# Mutational analysis of a minibinder against a Flavobacterium 4'-phosphopantetheinyl transferase

The starting design was a 68-residue helical minibinder that lay with its third and fourth helices against a 4'-phosphopantetheinyl transferase superfamily protein from Flavobacterium sp. All structures and binding effects described here were computed, and none is an experimental finding.

Target sequence: MIGNDVVDLALAARESTISRKGFLDKLFILEEQLFIKTSEDKTLTIWTMWSQKEAVYKILRQKGATRGFYPKKIECISIEKVRYQNEVYYTKTIKEGTCLHTLAVTKKADFKNCISLPCSAPLIYNREIPFFNDNGKLAPATKSHHGELEFIFFLKNLSNFQPAF

Starting design: NLTPAEQMKEDVKDFFRNNGMDEAADKFKAYAEEHDDEEDLLVAFLDLAEEAEADFSDVMDALKYVLQ

The predicted pose of the binder on its target:
């Protein structure tokens, strides 16, 4: 399973807005807020953890989770790990200039099998879940955009993955 | 009689329930541009999203737009 999220930091909220306690209390549990408070770059940490939650949510949807808004149930335990209902998901975040991109996978070893697609790549949607036809083999996909930034990835099938259609 | 703030909140909630995320974000942003209390309004936006059981990914994308 795969998810992603992109943030255009040039368009993103100013630090004073997103670092205020009322706003943080809606998105982050106290442990996450402590991590933010002690970080070297609070704004970047907030957006990184925001992206971790959104990227992992896309995996949860692929696994059959009901749509909804529950950011505090998707817990960032580090900048590379997210917990939901006793399961751990793995994330990698890369910042290049003003582009912040987070990739999430179910298994740490899956990172090497995340393949980038061009923005024109045709995706197949089944019940709002994107898939990519990789030479006749249907693979889970993920797409995120913000401003002019857009990223599409698929998880290359290494074994007997068979999406439910 | 609803105040303008109450009417905005009801409109946003209705948009969330009907998958009108862009309309919800536009309605909220227009109201927030006319008022100083942005943090309380953002908290209300998130509360409305939770009440409406809006899609997490859609809410977060809309919030990115609202915060610009």

The binder's Leu42, Leu46, Val59, Met60 and Leu63 covered a hydrophobic patch formed by the target's Phe23, Leu27, Trp50 and Phe69. Its Phe56 sat beside the target's Tyr57, and its Glu39, Asp47 and Lys64 formed salt bridges around the edge. Each round was compared with the reference, the best design up to that point.

## Round 1: asparagine in place of Leu46, leucine in place of Ala49, valine in place of Leu67

In the third helix, Leu46 touched the target's Phe23, Lys26, Leu27 and Phe69, and Ala49 touched Phe69. In the fourth, Leu67 met the target's Ala13 and Trp50. With all three mutations, predicted affinity fell sharply. The variant could not be placed reliably on the target. Burying polar asparagine in the hydrophobic patch may have been costly, but no mutation was tested alone.

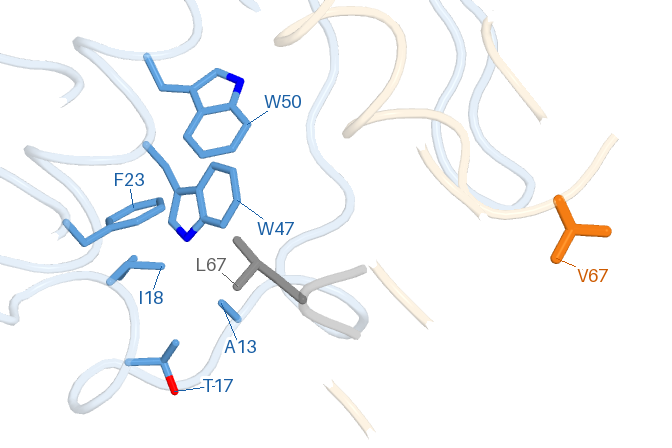
Valine in place of Leu67, with the variant laid onto the earlier pose near the target's Ala13 and Trp50 (old side chain gray, new orange, target blue). These views use one predicted model apiece and draw its polar contacts as dashes; the text counts only contacts that most of the models share.

## Round 2: leucine in place of Glu38

Glu38, in the third helix, only grazed the target's Thr17. The variant was predicted to bind about as tightly as the reference. Leucine rested against the target's Arg14, which also gained backbone hydrogen bonds from the binder, while the binder's Lys64 left the target's Trp47. This peripheral position seemed tolerant.

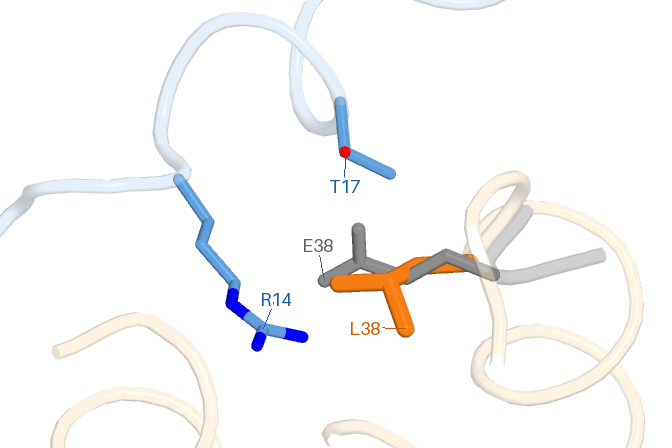
Leucine in place of Glu38, beside the target's Arg14 and Thr17.

## Round 3: tyrosine in place of Glu38, arginine in place of Phe56, tryptophan in place of Leu67

Glu38 was peripheral, and Leu67 lay on the target's Ala13 and Trp50. Phe56, in the fourth helix, filled a pocket lined by the target's Lys53, Glu54, Tyr57, Phe69, Tyr70, Pro71 and Ile74. The mutations severely compromised predicted affinity. No dependable pose emerged. A charge in the largely nonpolar pocket was one plausible cause, and crowding by tryptophan another.

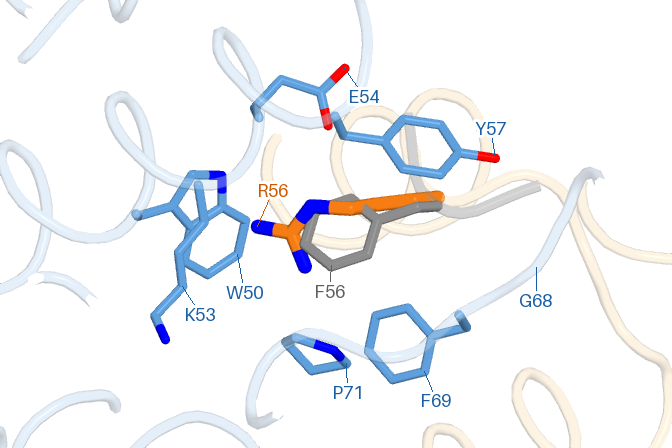
Arginine in place of Phe56, with the target's Lys53, Tyr57, Phe69 and Pro71.

## Round 4: leucine in place of Glu50, arginine in place of Asp61, valine in place of Lys64

Glu50 brushed the target's Phe69, and Asp61 sat near the like-charged Asp5 and Glu54 of the target. Lys64 formed salt bridges with both acids and hydrogen-bonded to the target's Val6 backbone. The predicted outcome for engagement was a loss. Leu50 packed against Phe69, Arg61 found no lasting partner, and Val64 kept only the packing on the target's Trp47, Trp50 and His146. Losing lysine's polar bonds probably outweighed any relief of repulsion.

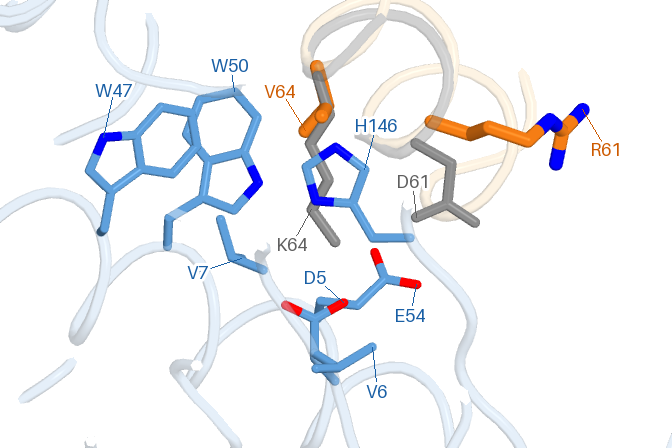
Valine in place of Lys64 and arginine in place of Asp61, near the target's Asp5, Trp50 and Glu54.

## Round 5: tryptophan in place of Phe56

Phe56 occupied the pocket beside the target's Tyr57. The tryptophan variant's modelled engagement weakened. The larger ring reached the same residues, but the binder's Ala49 and Leu67 lost contact with the target's Phe69 and Trp50, respectively. The extra bulk may have shifted the binder.

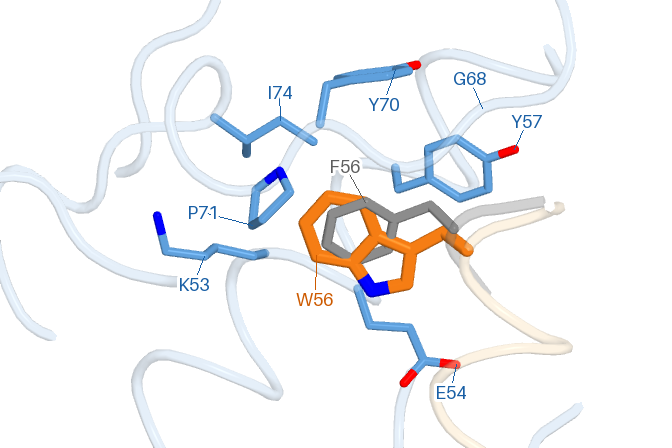
Tryptophan in place of Phe56, among the target's Tyr57, Tyr70, Pro71 and Ile74.

## Round 6: lysine in place of Phe56

Phe56 lay against both nonpolar residues and the target's acidic Glu54. The lysine variant was expected to come out behind the reference. Lysine formed a salt bridge with Glu54 and kept most of the packing, though not with the target's Tyr70. The bridge apparently did not repay the cost of partly burying a charge.

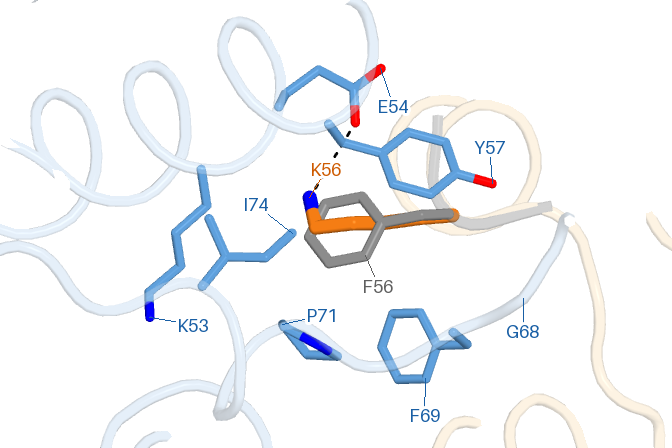
Lysine in place of Phe56, with the target's Glu54, Tyr57 and Phe69.

## Round 7: histidine in place of Leu42

Leu42, in the third helix, rested on the target's Phe23. With histidine there, predicted affinity held roughly steady. The ring kept that contact and reached the target's Thr17, while the salt bridge from the binder's Glu39 to the target's Arg20 disappeared. This edge of the patch appeared to accept some polarity.

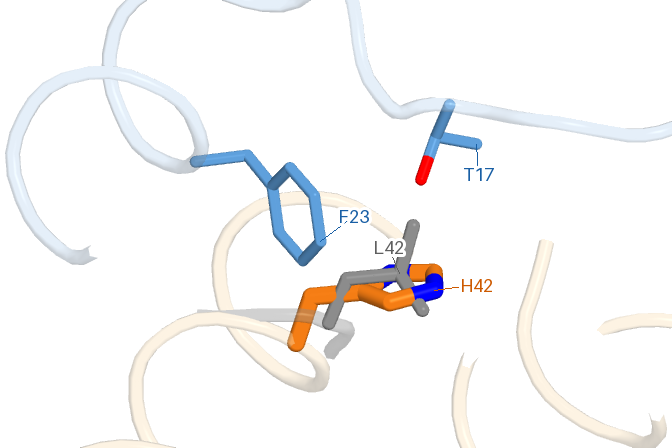
Histidine in place of Leu42, beside the target's Thr17 and Phe23.

## Round 8: aspartate in place of Glu39, isoleucine in place of Phe56, threonine in place of Asp61

Glu39 paired with the target's Arg20 and hydrogen-bonded to its Gly22 backbone, Phe56 filled the pocket, and Asp61 faced the target's acids. The modelled complex was about as tight as the reference. Asp39 kept the salt bridge but not the hydrogen bond, and Thr61 removed the like-charge pairing. Ile56 still touched the target's Tyr57, Phe69, Tyr70 and Pro71. The pocket therefore seemed not to require an aromatic ring, although opposing effects could have cancelled.

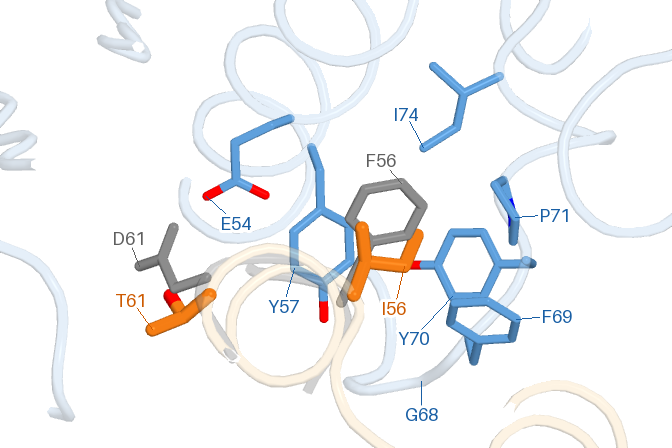
Isoleucine in place of Phe56 and threonine in place of Asp61, with the target's Glu54, Tyr57 and Phe69.

## Round 9: valine in place of Leu46

Leu46 spanned the target's Phe23, Lys26, Leu27 and Phe69. The mutation largely spared predicted affinity. Valine reached only Lys26 and Phe69, and the binder's Glu50 settled against Phe69. Given round 1, nonpolar character may have mattered more than length here.

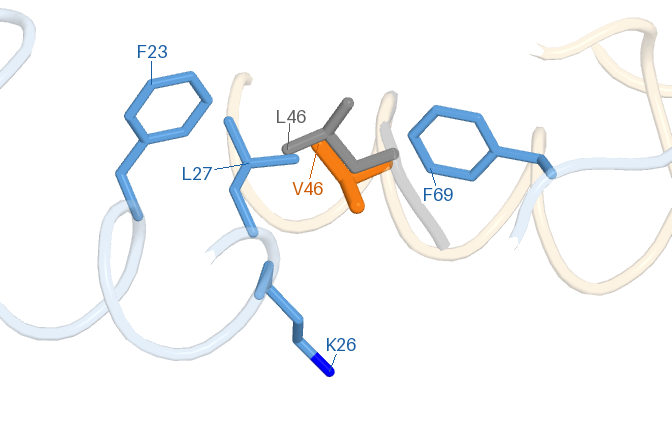
Valine in place of Leu46, with the target's Phe23, Lys26, Leu27 and Phe69.

## Round 10: tyrosine in place of Glu39, tryptophan in place of Ala54, glutamate in place of Phe56

Glu39 paired with the target's Arg20. Ala54, in the loop before the fourth helix, made a backbone hydrogen bond with the target's Phe69, and Phe56 held the pocket. The computed result was a loss of engagement. Tyr39 exchanged the salt bridge for contacts with the target's Phe23, and Trp54 kept the backbone bond. Glu56 covered less of the pocket and lay near the target's Glu54, a repulsion that probably contributed.

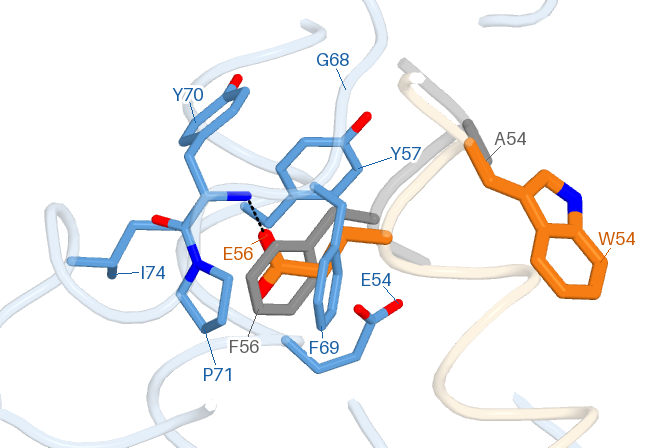
Glutamate in place of Phe56 and tryptophan in place of Ala54, near the target's Glu54, Tyr57 and Phe69.

## Round 11: lysine in place of Leu63

Leu63, in the fourth helix, lay on the target's Phe23 and Trp50. The lysine variant's predicted engagement remained about the same. Lysine kept both contacts and added a salt bridge to the target's Glu15. Its hydrocarbon stem presumably stood in for leucine while its charge reached beyond the patch.

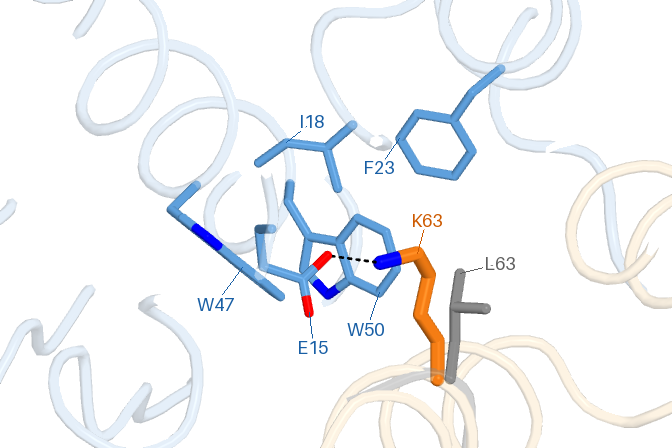
Lysine in place of Leu63, with the target's Glu15, Phe23 and Trp50.

## Round 12: methionine in place of Gln68

The C-terminal Gln68 touched the target's Leu11. The methionine variant was predicted to trail the reference. That contact persisted, and only the one between the binder's Ala49 and the target's Phe69 was lost. Equally ranked variants had lost it too, so the contacts did not explain the decline.

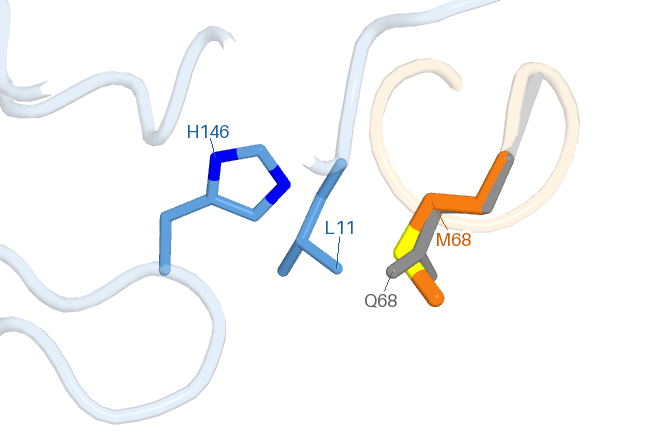
Methionine in place of Gln68, near the target's Leu11 and His146.

## Round 13: tryptophan in place of Leu42, tyrosine in place of Glu53, lysine in place of Phe56

Leu42 met the target's Phe23, the loop residue Glu53 skimmed the target's Arg67 and Gly68, and Phe56 filled the pocket. With these mutations, predicted affinity dropped steeply. The binder had no credible placement. Lysine alone had been less damaging, so one or both new aromatic residues probably added to the harm.

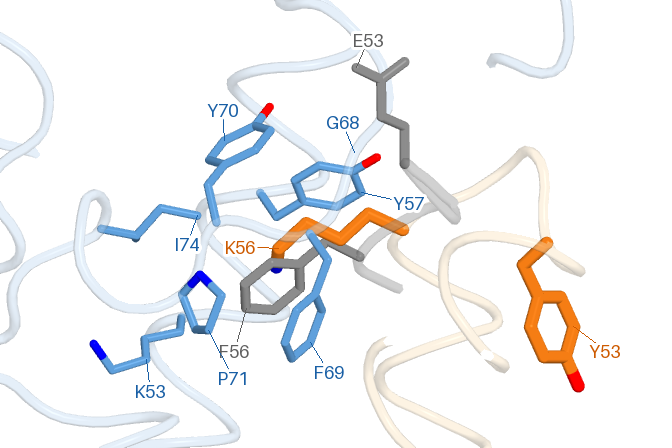
Lysine in place of Phe56 and tyrosine in place of Glu53, with the target's Tyr57, Gly68 and Phe69.

## Round 14: aspartate in place of Ala49

Ala49, in the third helix, packed against the target's Phe69. The variant was predicted to bind more tightly and became the reference. Aspartate made only glancing contact with Phe69, while the binder's Leu67 and Gln68 picked up the target's Arg14 and its Lys64 left the target's Trp50. A small shift in pose may have helped, but local contacts offered no clear explanation.

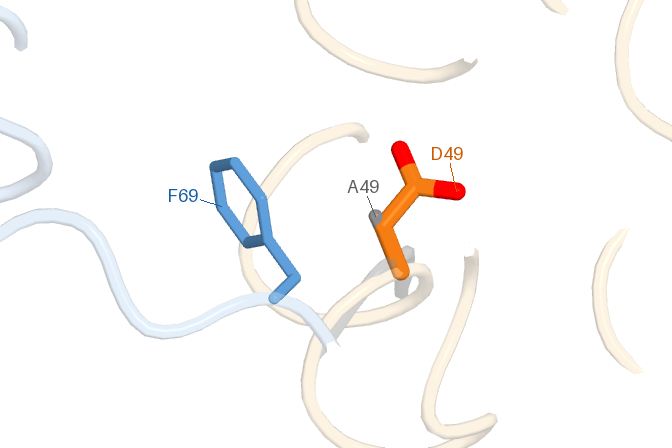
Aspartate in place of Ala49, beside the target's Phe69.

## Round 15: valine in place of Ala5, glutamate in place of Tyr65, isoleucine in place of Val66

Ala5, in the first helix, and Tyr65, in the fourth, had no persistent target contact, and Val66 grazed the target's Arg14. Together the mutations boosted predicted affinity, and all were carried forward alongside Asp49. The new residues stayed equally remote. Elsewhere, the binder's Met60 and Lys64 regained the target's Phe69 and Trp50, respectively, and Glu39 lost its salt bridge. The benefit was probably indirect and could not be assigned to one mutation.

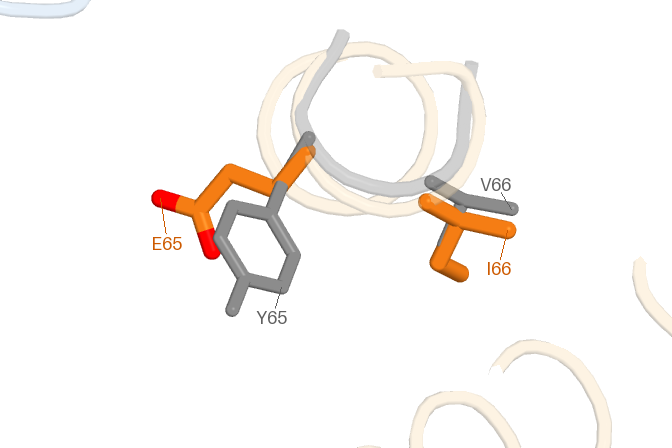
Isoleucine in place of Val66 and glutamate in place of Tyr65, with no target residue close enough to be drawn.

## Round 16: tyrosine in place of Met21, lysine in place of Glu34, leucine in place of Phe56

Met21, in a loop, and Glu34, in the second helix, lay clear of the target, whereas Phe56 occupied the pocket. The predicted outcome was an improvement, and this variant became the reference. Tyr21 brushed the target's Arg67, and Lys34 made no steady contact. Leu56 packed on the target's Tyr57, Phe69, Tyr70 and Pro71 and added a hydrogen bond from its backbone to Tyr57. The binder's Ser57 also recovered its hydrogen bond to the target's Glu54. A smaller side chain may have let the helix seat better, although leucine was not tested alone.

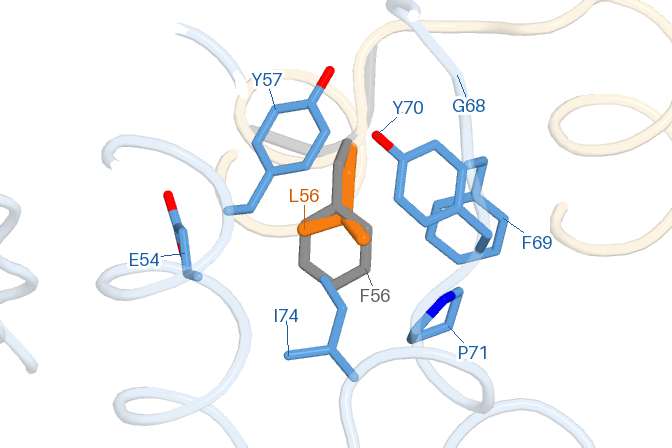
Leucine in place of Phe56, among the target's Tyr57, Phe69, Tyr70 and Pro71.

## Round 17: aspartate in place of Asn18, glycine in place of Glu53, phenylalanine in place of Leu56

Asn18, in the first helix, had no stable target contact, Glu53 skimmed the target's Arg67 to Phe69 loop, and Leu56 held the pocket. The variant's modelled engagement faded. Asp18 stayed off the target and Gly53 barely reached it. Phenylalanine restored the wider pocket contacts, but the hydrogen bonds from the binder's residues 56 and 57 to the target's Tyr57 and Glu54 were lost. This was consistent with a preference for leucine, though glycine could also have loosened the binder's loop.

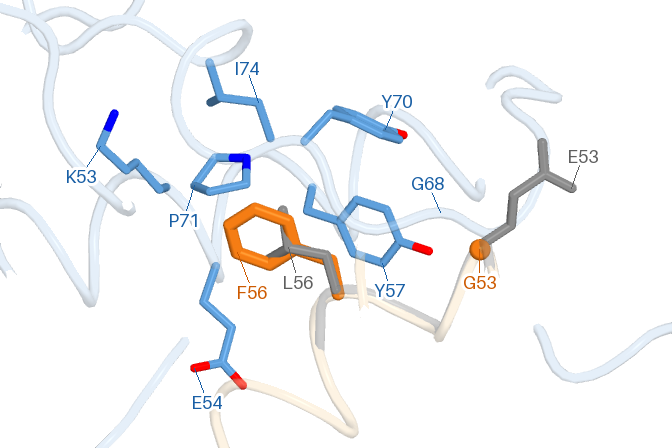
Phenylalanine in place of Leu56 and glycine in place of Glu53, with the target's Glu54, Tyr57 and Gly68.

## The final design

The best design came from round 16 and differed from the start at Val5, Tyr21, Lys34, Asp49, Leu56, Glu65 and Ile66. It had a confidently modelled interface and was predicted to bind far better than the starting design.

Final sequence: NLTPVEQMKEDVKDFFRNNGYDEAADKFKAYAEKHDDEEDLLVAFLDLDEEAEADLSDVMDALKEILQ

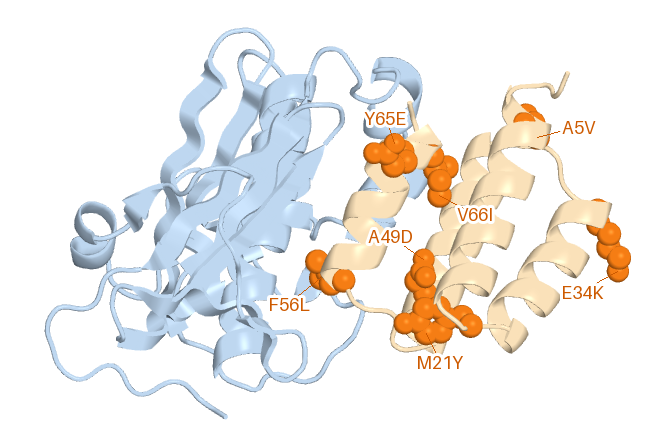
The whole final complex, with the target pale blue, the binder pale orange and side chains that differ from the start as orange spheres.

## What the predictions favored

The predictions favored a mostly nonpolar face over the target's Phe23, Trp50 and Phe69, supplied by binder positions 42, 46, 59, 60, 63 and 67. Histidine at 42, valine at 46 and lysine at 63 were each tolerated. Binder position 56 suited a medium-sized hydrophobic residue, with leucine in the best design, and backbone hydrogen bonds from 54 and 56 held the target's Phe69 and Gly68.

Around this core, the best design kept Lys64 against the target's Asp5 and Glu54, Asp47 against its Lys26, and Ser57 against its Glu54. Aspartate was preferred to alanine at binder position 49, and glutamine to methionine at 68, for reasons the contacts left unclear.

The predictions argued against tryptophan or any charged residue at binder position 56. Less certainly, because these mutations came in combinations, they also disfavored a polar residue at 46 and removal of the lysine at 64.